Nanobody substitutions against DNA polymerase III subunit delta

Target, DNA polymerase III subunit delta from Rhodobacterales: MQDVFSRVSLLRRPRILSRAARLGARNYSRKRDLRRILGYGEMPRPAAAVMRLLELEETLNTARKTGEAGYSMIRHVDVLIALAGETGFLRSGAHTKTAAP

Starting nanobody binder, numbered sequentially along the chain: EVQLVESGGRLVRTGGSLRLSCAASGFTFSTYSMGWFRQAPGKEREVVAAILAKTGNTWHADFVKGRFTISRDNAKNTVYLQMNSLKPEDTAVYYCAALQLKGAHFFEFYWGQGTQVTVSS

Co-folded model of the target and the binder:
């Protein structure tokens, strides 16, 4: 039993989290969800959002692996959902207008 | 003034290798997460790889995993993208990006100007 879980612990992320995030990304809304997740006043463009979400996700993943008491699997899935959603906006161009300053 | 200057893009044959560089100036490089994005003609921009400031850990998109590697040299204020086993679909303008959180509610995000990579069959 413990050997199996020890081998699973070598994975970057459990596949169940990744699968949940891909399914949840179907209903992802930047206006509703991203602001709640990032906790910031200004809404980042998808490229900046992806990089910020990667930093946040790594913090959450480290907390999961080390067993920190404050770790929330629900928050971790929310971050992964947003990451999938923002990555999709980059590829599809759904964020529309571009003109980078 | 913050500047990100990509270099190293050129024409290469399928199966070839190429290393892109992005020289950064005007900020404390080690405190920024760095990323590579690309935009092919007629397609939307996509994230390729990132290297995180807090941990130095890297992330690579699935479509480049095993072929591309992001790295950074804080002493030279430079981030790299090593590109191996290049395919025609890797043809794109490659952009360097930098991100840092500023204060409680703000962030800085900067783009480079891009370097063209062309992979011929």
């Amino acid at each position: 039993m413990q050997d199996v879980f020890s081998r699973v612990s070598l994975l970057r992320r459990p596949r169940i989290l990744s699968r949940a995030a891909r399914l949840g990304a179907r209903n992802y809304s930047r206006k509703r969800d991203l602001r709640r997740i990032l906790g910031y006043g200004e809404m980042p463009r998808p490229a900046a959002a992806v990089m910020r979400l990667l930093e946040l996700e790594e913090t959450l993943n480290t907390a999961r692996k080390t067993g920190e008491a404050g770790y929330s699997m629900i928050r971790h899935v929310d971050v992964l959902i947003a990451l999938a959603g923002e990555t999709g906006f980059l590829r599809s161009g759904a964020h529309t207008k571009t003109a980078a300053p | 003034e913050v500047q990100l200057v990509e270099s190293g893009g050129r024409l290469v044959r399928t199966g070839g290798s190429l290393r892109l560089s992005c020289a950064a100036s005007g900020f404390t490089f080690s405190t920024y997460s760095m990323g590579w994005f690309r935009q092919a003609p007629g397609k939307e921009r996509e994230v390729v790889a990132a290297i995180l400031a807090k941990t130095g850990n890297t992330w690579h998109a699935d479509f480049v995993k095993g072929r591309f590697t992001i790295s950074r040299d804080n002493a030279k204020n430079t981030v790299y993208l090593q590109m191996n086993s290049l395919k025609p679909e890797d043809t794109a303008v490659y952009y360097c990006a930098a991100l840092q959180l500023k204060g409680a509610h703000f962030f800085e995000f900067y783009w480079g100007q891009g370097t063209q990579v062309t992979v011929s069959s």

All structures and binding changes here are computational predictions, not measurements.

1. Together, S33R and L99Q render the binder far less sticky toward the target in the model. At baseline, binder Ser33 hydrogen-bonds to target Glu55, and binder Leu99 rests against target Met51 and Arg52. The variant cannot be placed reliably, so its contacts are unknown and neither substitution can be singled out. The starting design remains the baseline.

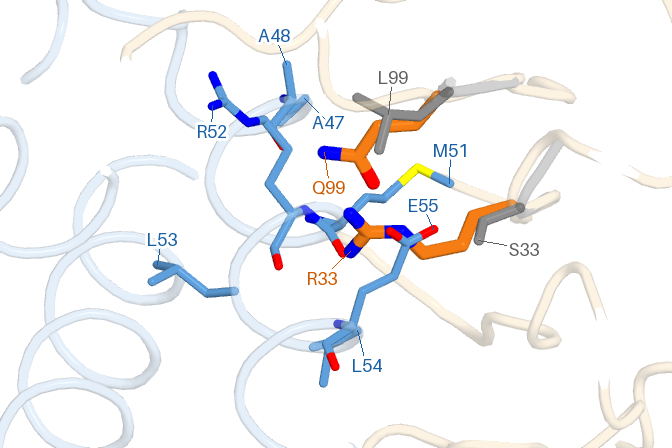
S33R and L99Q laid onto the baseline pose, with old side chains gray, new ones orange, and target residues including Met51, Arg52 and Glu55 blue. The close-ups each come from a single predicted structure, whose polar contacts are dashed; the text goes by what most predictions agree on, which may be fewer bonds.

2. Introducing L99F into the binder sharply lowers its predicted affinity. Again, no dependable pose emerges. The space that leucine fills beside target Met51 and Arg52 may be too tight for a rigid aromatic ring. The baseline keeps Leu99.

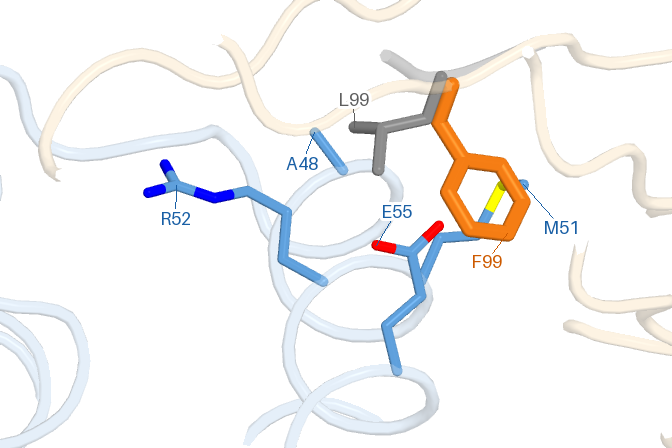
L99F laid onto the baseline pose near target Ala48, Met51, Arg52 and Glu55.

3. For the W59Y and G103S variant, predicted binding improves. In CDR2, Tyr59 keeps tryptophan's contact with target Leu54 and adds target Leu11 as the pose shifts. CDR3 position 103 has no consistent contact before or after. The smaller ring may fit better, although the two substitutions are not tested separately. Both enter the baseline.

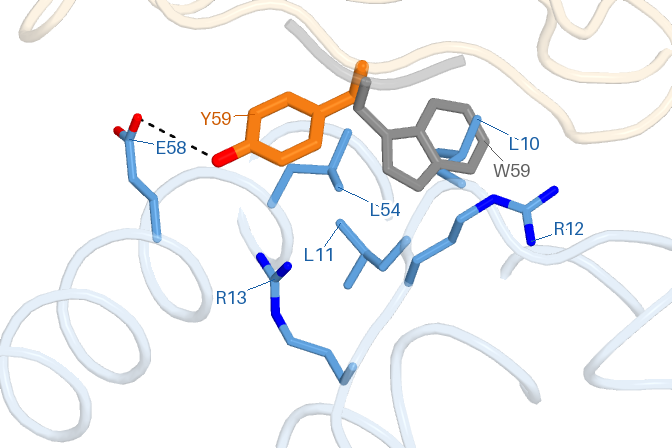
W59Y beside target Leu11, Leu54 and Glu58.

4. In this variant, H105N and F109M leave the modelled binder much less sticky. Binder His105 lies against target Tyr40 and hydrogen-bonds to its backbone, whereas Asn105 only grazes that loop. Binder Met109 retains target Ala47 and Ala48 and adds Met51 in a shifted pose. Losing the loop contact, the aromatic ring at 109, or both may be responsible. Neither substitution is kept.

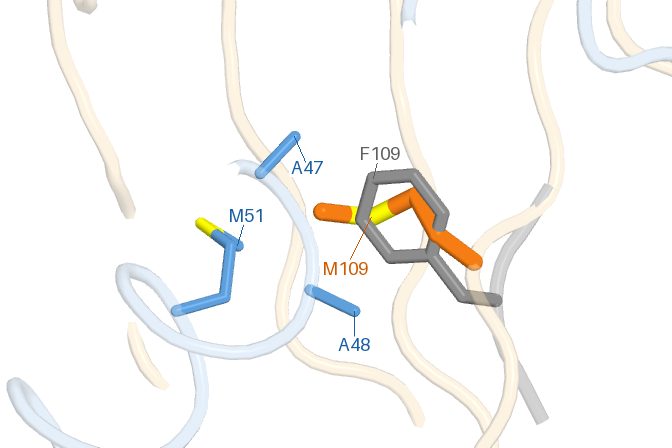
F109M near target Ala47, Ala48 and Met51, with the old binder laid onto the new pose.

5. Introducing S33G and L99V keeps predicted affinity about the same. Binder Gly33 loses serine's hydrogen bond to target Glu55, while Val99 contacts target Met51, Arg52 and Glu55 where leucine meets Ala48 and Met51. The binder adopts a different pose, which may offset the lost bond. The baseline is unchanged.

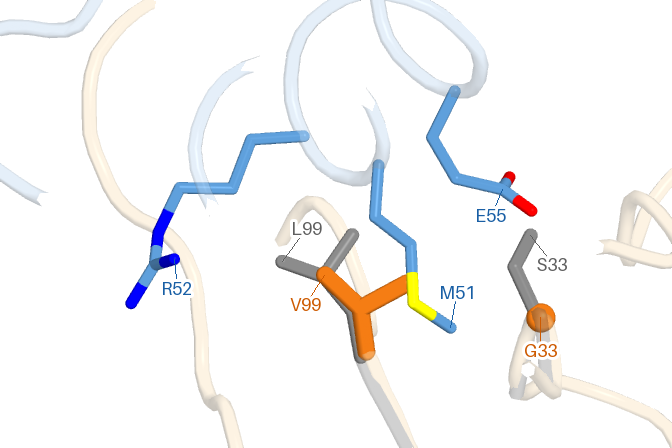
S33G and L99V near target Met51, Arg52 and Glu55, with the old binder laid onto the new pose.

6. For the H105R and F109H variant, computed binding deteriorates. Binder Arg105 gives up the hydrogen bond to target Tyr40, touches Gly39 instead, and sits near target Arg75, where like charges may repel. Binder His109, more polar than phenylalanine, keeps target Ala48 but loses Ala47. Either change could contribute, and both are dropped.

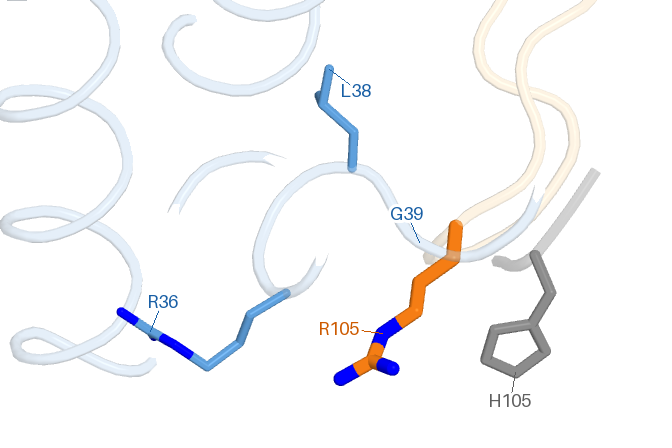
H105R near target Arg36, Leu38 and Gly39, with the old binder laid onto the new pose.

7. On its own, L52F renders the binder less sticky in the prediction. Both side chains at this CDR2 position contact target Leu54, Glu55 and Glu58. Elsewhere, binder Val47 gains target Val50 and binder Tyr59 loses target Leu11, an exchange that does not clearly explain the decline. The baseline stands.

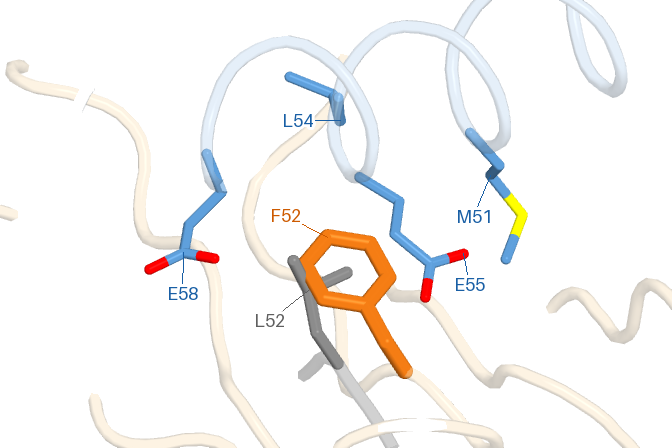
L52F beside target Leu54, Glu55 and Glu58.

8. Introducing G35Y and F107Y greatly lowers expected affinity. In CDR1, Gly35 scarcely reaches target Met51, while Tyr35 presses against it and hydrogen-bonds to its backbone and to target Glu55. Binder Tyr107 keeps target Ala48 but trades Glu42 and Pro44 for Arg52. The pose shifts, so accommodating the added bulk may cost more than the new hydrogen bonds return. Both substitutions are discarded.

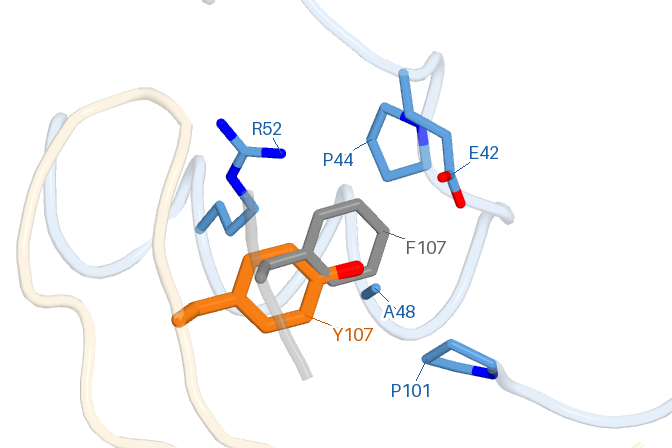
F107Y among target Glu42, Pro44, Ala48 and Arg52.

9. For the L52F and L101D variant, binding is predicted to improve. Binder Phe52 touches the same residues as leucine. In CDR3, Asp101 replaces leucine's simple packing against target Arg52 with a salt bridge and also meets target Tyr40. Binder His105 gains hydrogen bonds to the backbone of target Gly39 and Gly41, while binder Ser33 and Thr55 lose theirs to target Glu55 and Glu58. Since L52F alone is unfavorable on the same baseline, the gain points to L101D, plausibly through charge pairing. Both are carried forward.

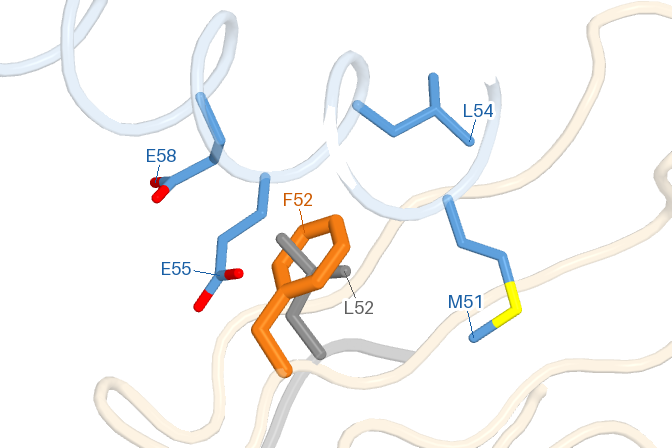
L52F with target Met51, Leu54, Glu55 and Glu58.

10. In the model, Q100L makes the binder neither noticeably more nor less sticky. Neither side chain at this CDR3 position has lasting contact with the target, which fits the outcome. The baseline retains Gln100.

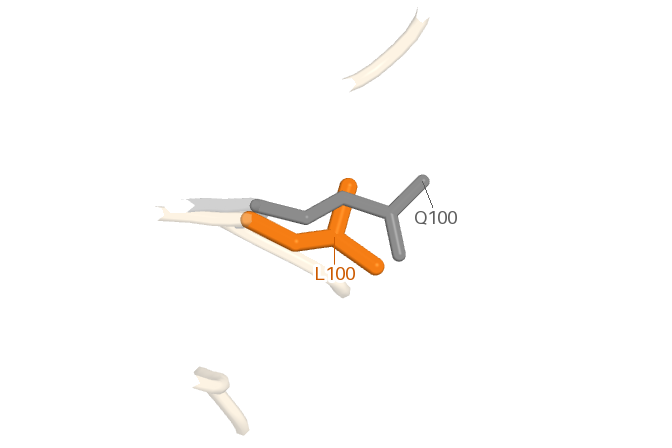
Q100L, with no target residue close enough to draw.

11. Introducing Y59S and F109W lowers computed affinity. Binder Ser59 hardly reaches target Leu54, which tyrosine lies against. Binder Trp109 keeps target Ala47 and Ala48 and adds Met51, and binder Asp62 picks up target Ser6 and Arg7. Lost hydrophobic contact at 59 or excess bulk at 109 may outweigh these additions. Neither substitution is adopted.

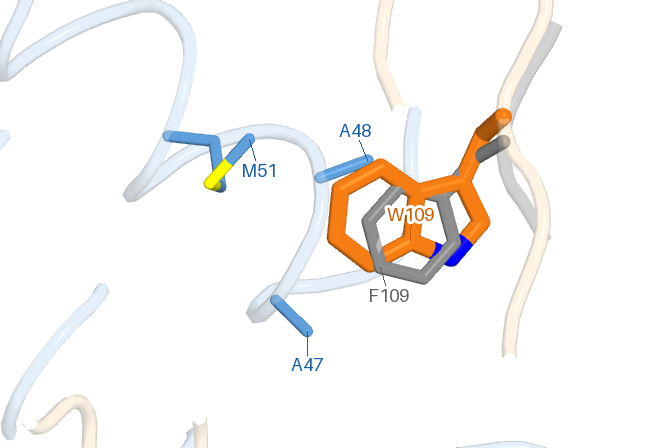
F109W beside target Ala47, Ala48 and Met51.

12. For the Y59P and F109I variant, predicted binding deteriorates severely. Binder Pro59 leaves target Leu54 for Leu10, while binder Ile109 preserves the contacts with target Ala47 and Ala48. Proline may distort the CDR2 backbone, and branched isoleucine may replace a flat ring poorly, but the effects cannot be separated. The baseline stays as it is.

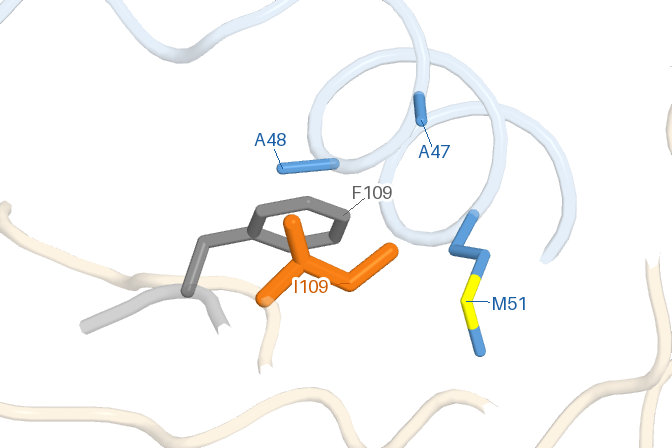
F109I beside target Ala47, Ala48 and Met51.

13. In this variant, Y59V renders the modelled binder stickier. Binder Val59 keeps target Leu54 and adds Glu58. The pose shifts, bringing binder Phe109 onto target Met51, while binder His105 loses its hydrogen bonds to target Gly39 and Gly41. A compact hydrophobic side chain may let the binder settle better against the helix while preserving the contact that serine and proline give up. Val59 joins the baseline.

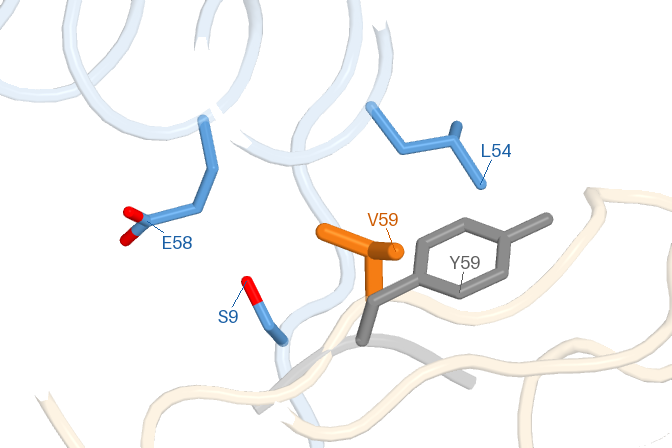
Y59V with target Ser9, Leu54 and Glu58.

14. Introducing A97R steeply lowers predicted affinity. Binder Ala97, at the base of CDR3, only brushes target Met51, and the arginine variant yields no trustworthy pose. A long, charged side chain probably has no room beside this hydrophobic patch. Ala97 stays in the baseline.

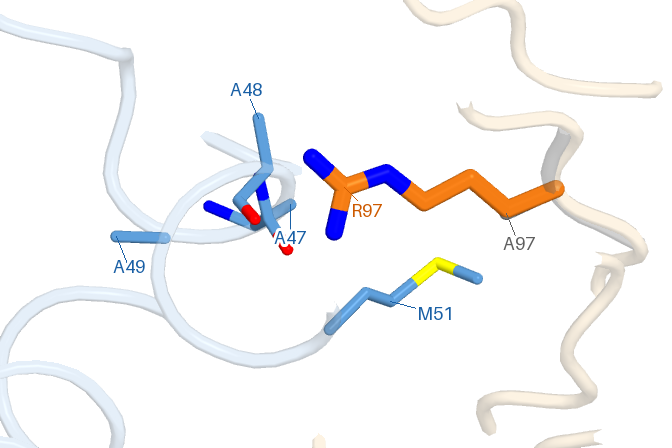
A97R laid onto the baseline pose near target Ala47, Ala48 and Met51.

15. For the I51F and L99V variant, binding is expected to weaken. Binder position 51 makes no regular target contact with either side chain. Binder Val99 keeps target Met51 and adds Arg52. The shifted pose gains hydrogen bonds, but binder Val59 loses target Glu58 and binder Phe109 loses target Met51. That lost packing may matter more, whichever substitution causes it. Both are set aside.

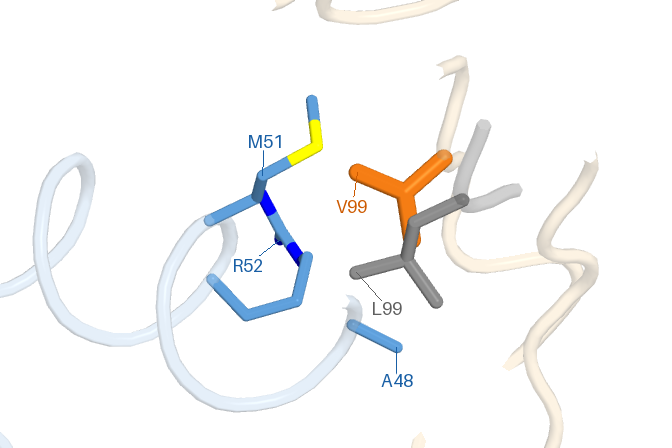
L99V beside target Ala48, Met51 and Arg52.

16. Together, A50T and L99V leave the binder less sticky in the prediction. In CDR2, Ala50 grazes target Leu54, and Thr50 only skims Leu54 and Met51. Binder Val99 again adds target Arg52, and binder Phe109 again loses target Met51. The repetition suggests that leucine better supports this packing, although L99V is never tested alone and is tolerated alongside S33G. The baseline holds.

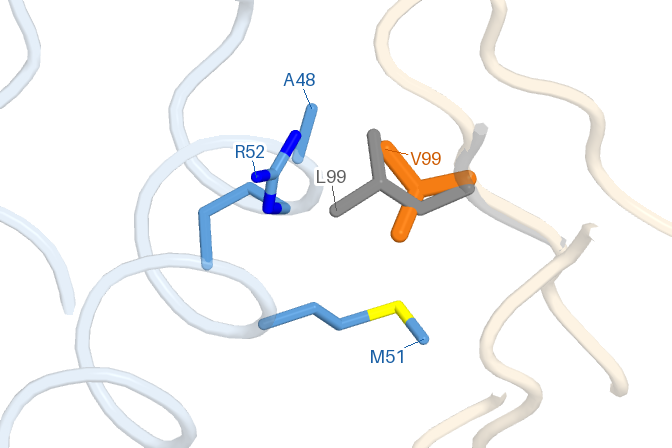
L99V near target Ala48, Met51 and Arg52, with the old binder laid onto the new pose.

17. Introducing M34H keeps computed affinity roughly level. Methionine and histidine at this CDR1 position both make only marginal contact with target Met51, consistent with a minor interface role. The substitution is not carried forward.

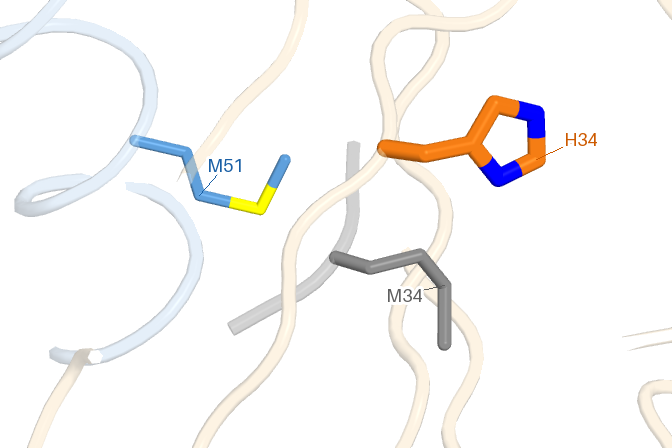
M34H near target Met51.

The best design overall is variant 13, which carries L52F, W59V, L101D and G103S relative to the start. Its predicted binding is far better than the starting design's, and its interface is modelled with confidence.

Final sequence: EVQLVESGGRLVRTGGSLRLSCAASGFTFSTYSMGWFRQAPGKEREVVAAIFAKTGNTVHADFVKGRFTISRDNAKNTVYLQMNSLKPEDTAVYYCAALQDKSAHFFEFYWGQGTQVTVSS

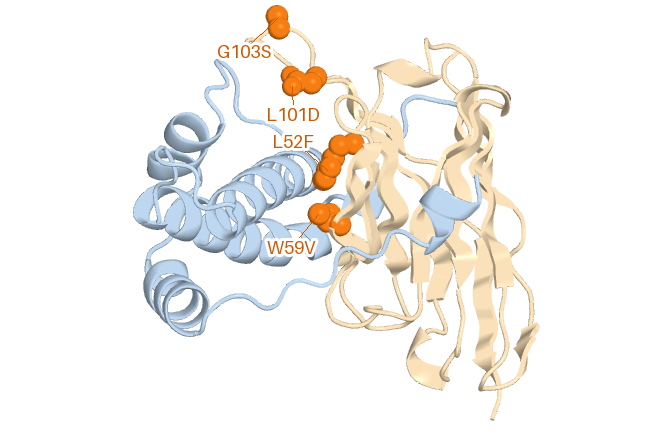
The whole final complex, with the target pale blue, the binder pale orange, and side chains that differ from the start as orange spheres.

The predictions favor a binder that covers the target helix at Ala47, Ala48, Val50, Met51 and Leu54 with closely fitting hydrophobic side chains. Binder Phe37, Val47 and Trp111 supply these from the framework, and Val59, Leu99 and Phe109 from the CDRs. Position 59 does best with a compact hydrophobe that still reaches target Leu54, and position 99 suits a medium aliphatic residue. Every replacement of binder Phe109 fares worse, though always alongside a second substitution.

Around this core, the predictions favor complementary polar groups, most clearly an acidic residue at binder position 101 facing target Arg52. Binder Glu44 also pairs with target Arg91, binder Asn57 hydrogen-bonds to target Glu58, and binder Arg45 and Trp111 bond to the backbone of target Ala94. Binder Phe107 lies against target Tyr40 and Arg52, while binder Phe52 covers the helix without a demonstrated benefit of its own.

The clearest things to avoid in the binder are phenylalanine at 99 and arginine at 97. Paired substitutions also cast doubt on serine or proline at 59, large residues at 33 and 35, and replacing His105. Extra contacts alone do not ensure better predicted binding, particularly when they come at the expense of packing around target Met51 and Leu54.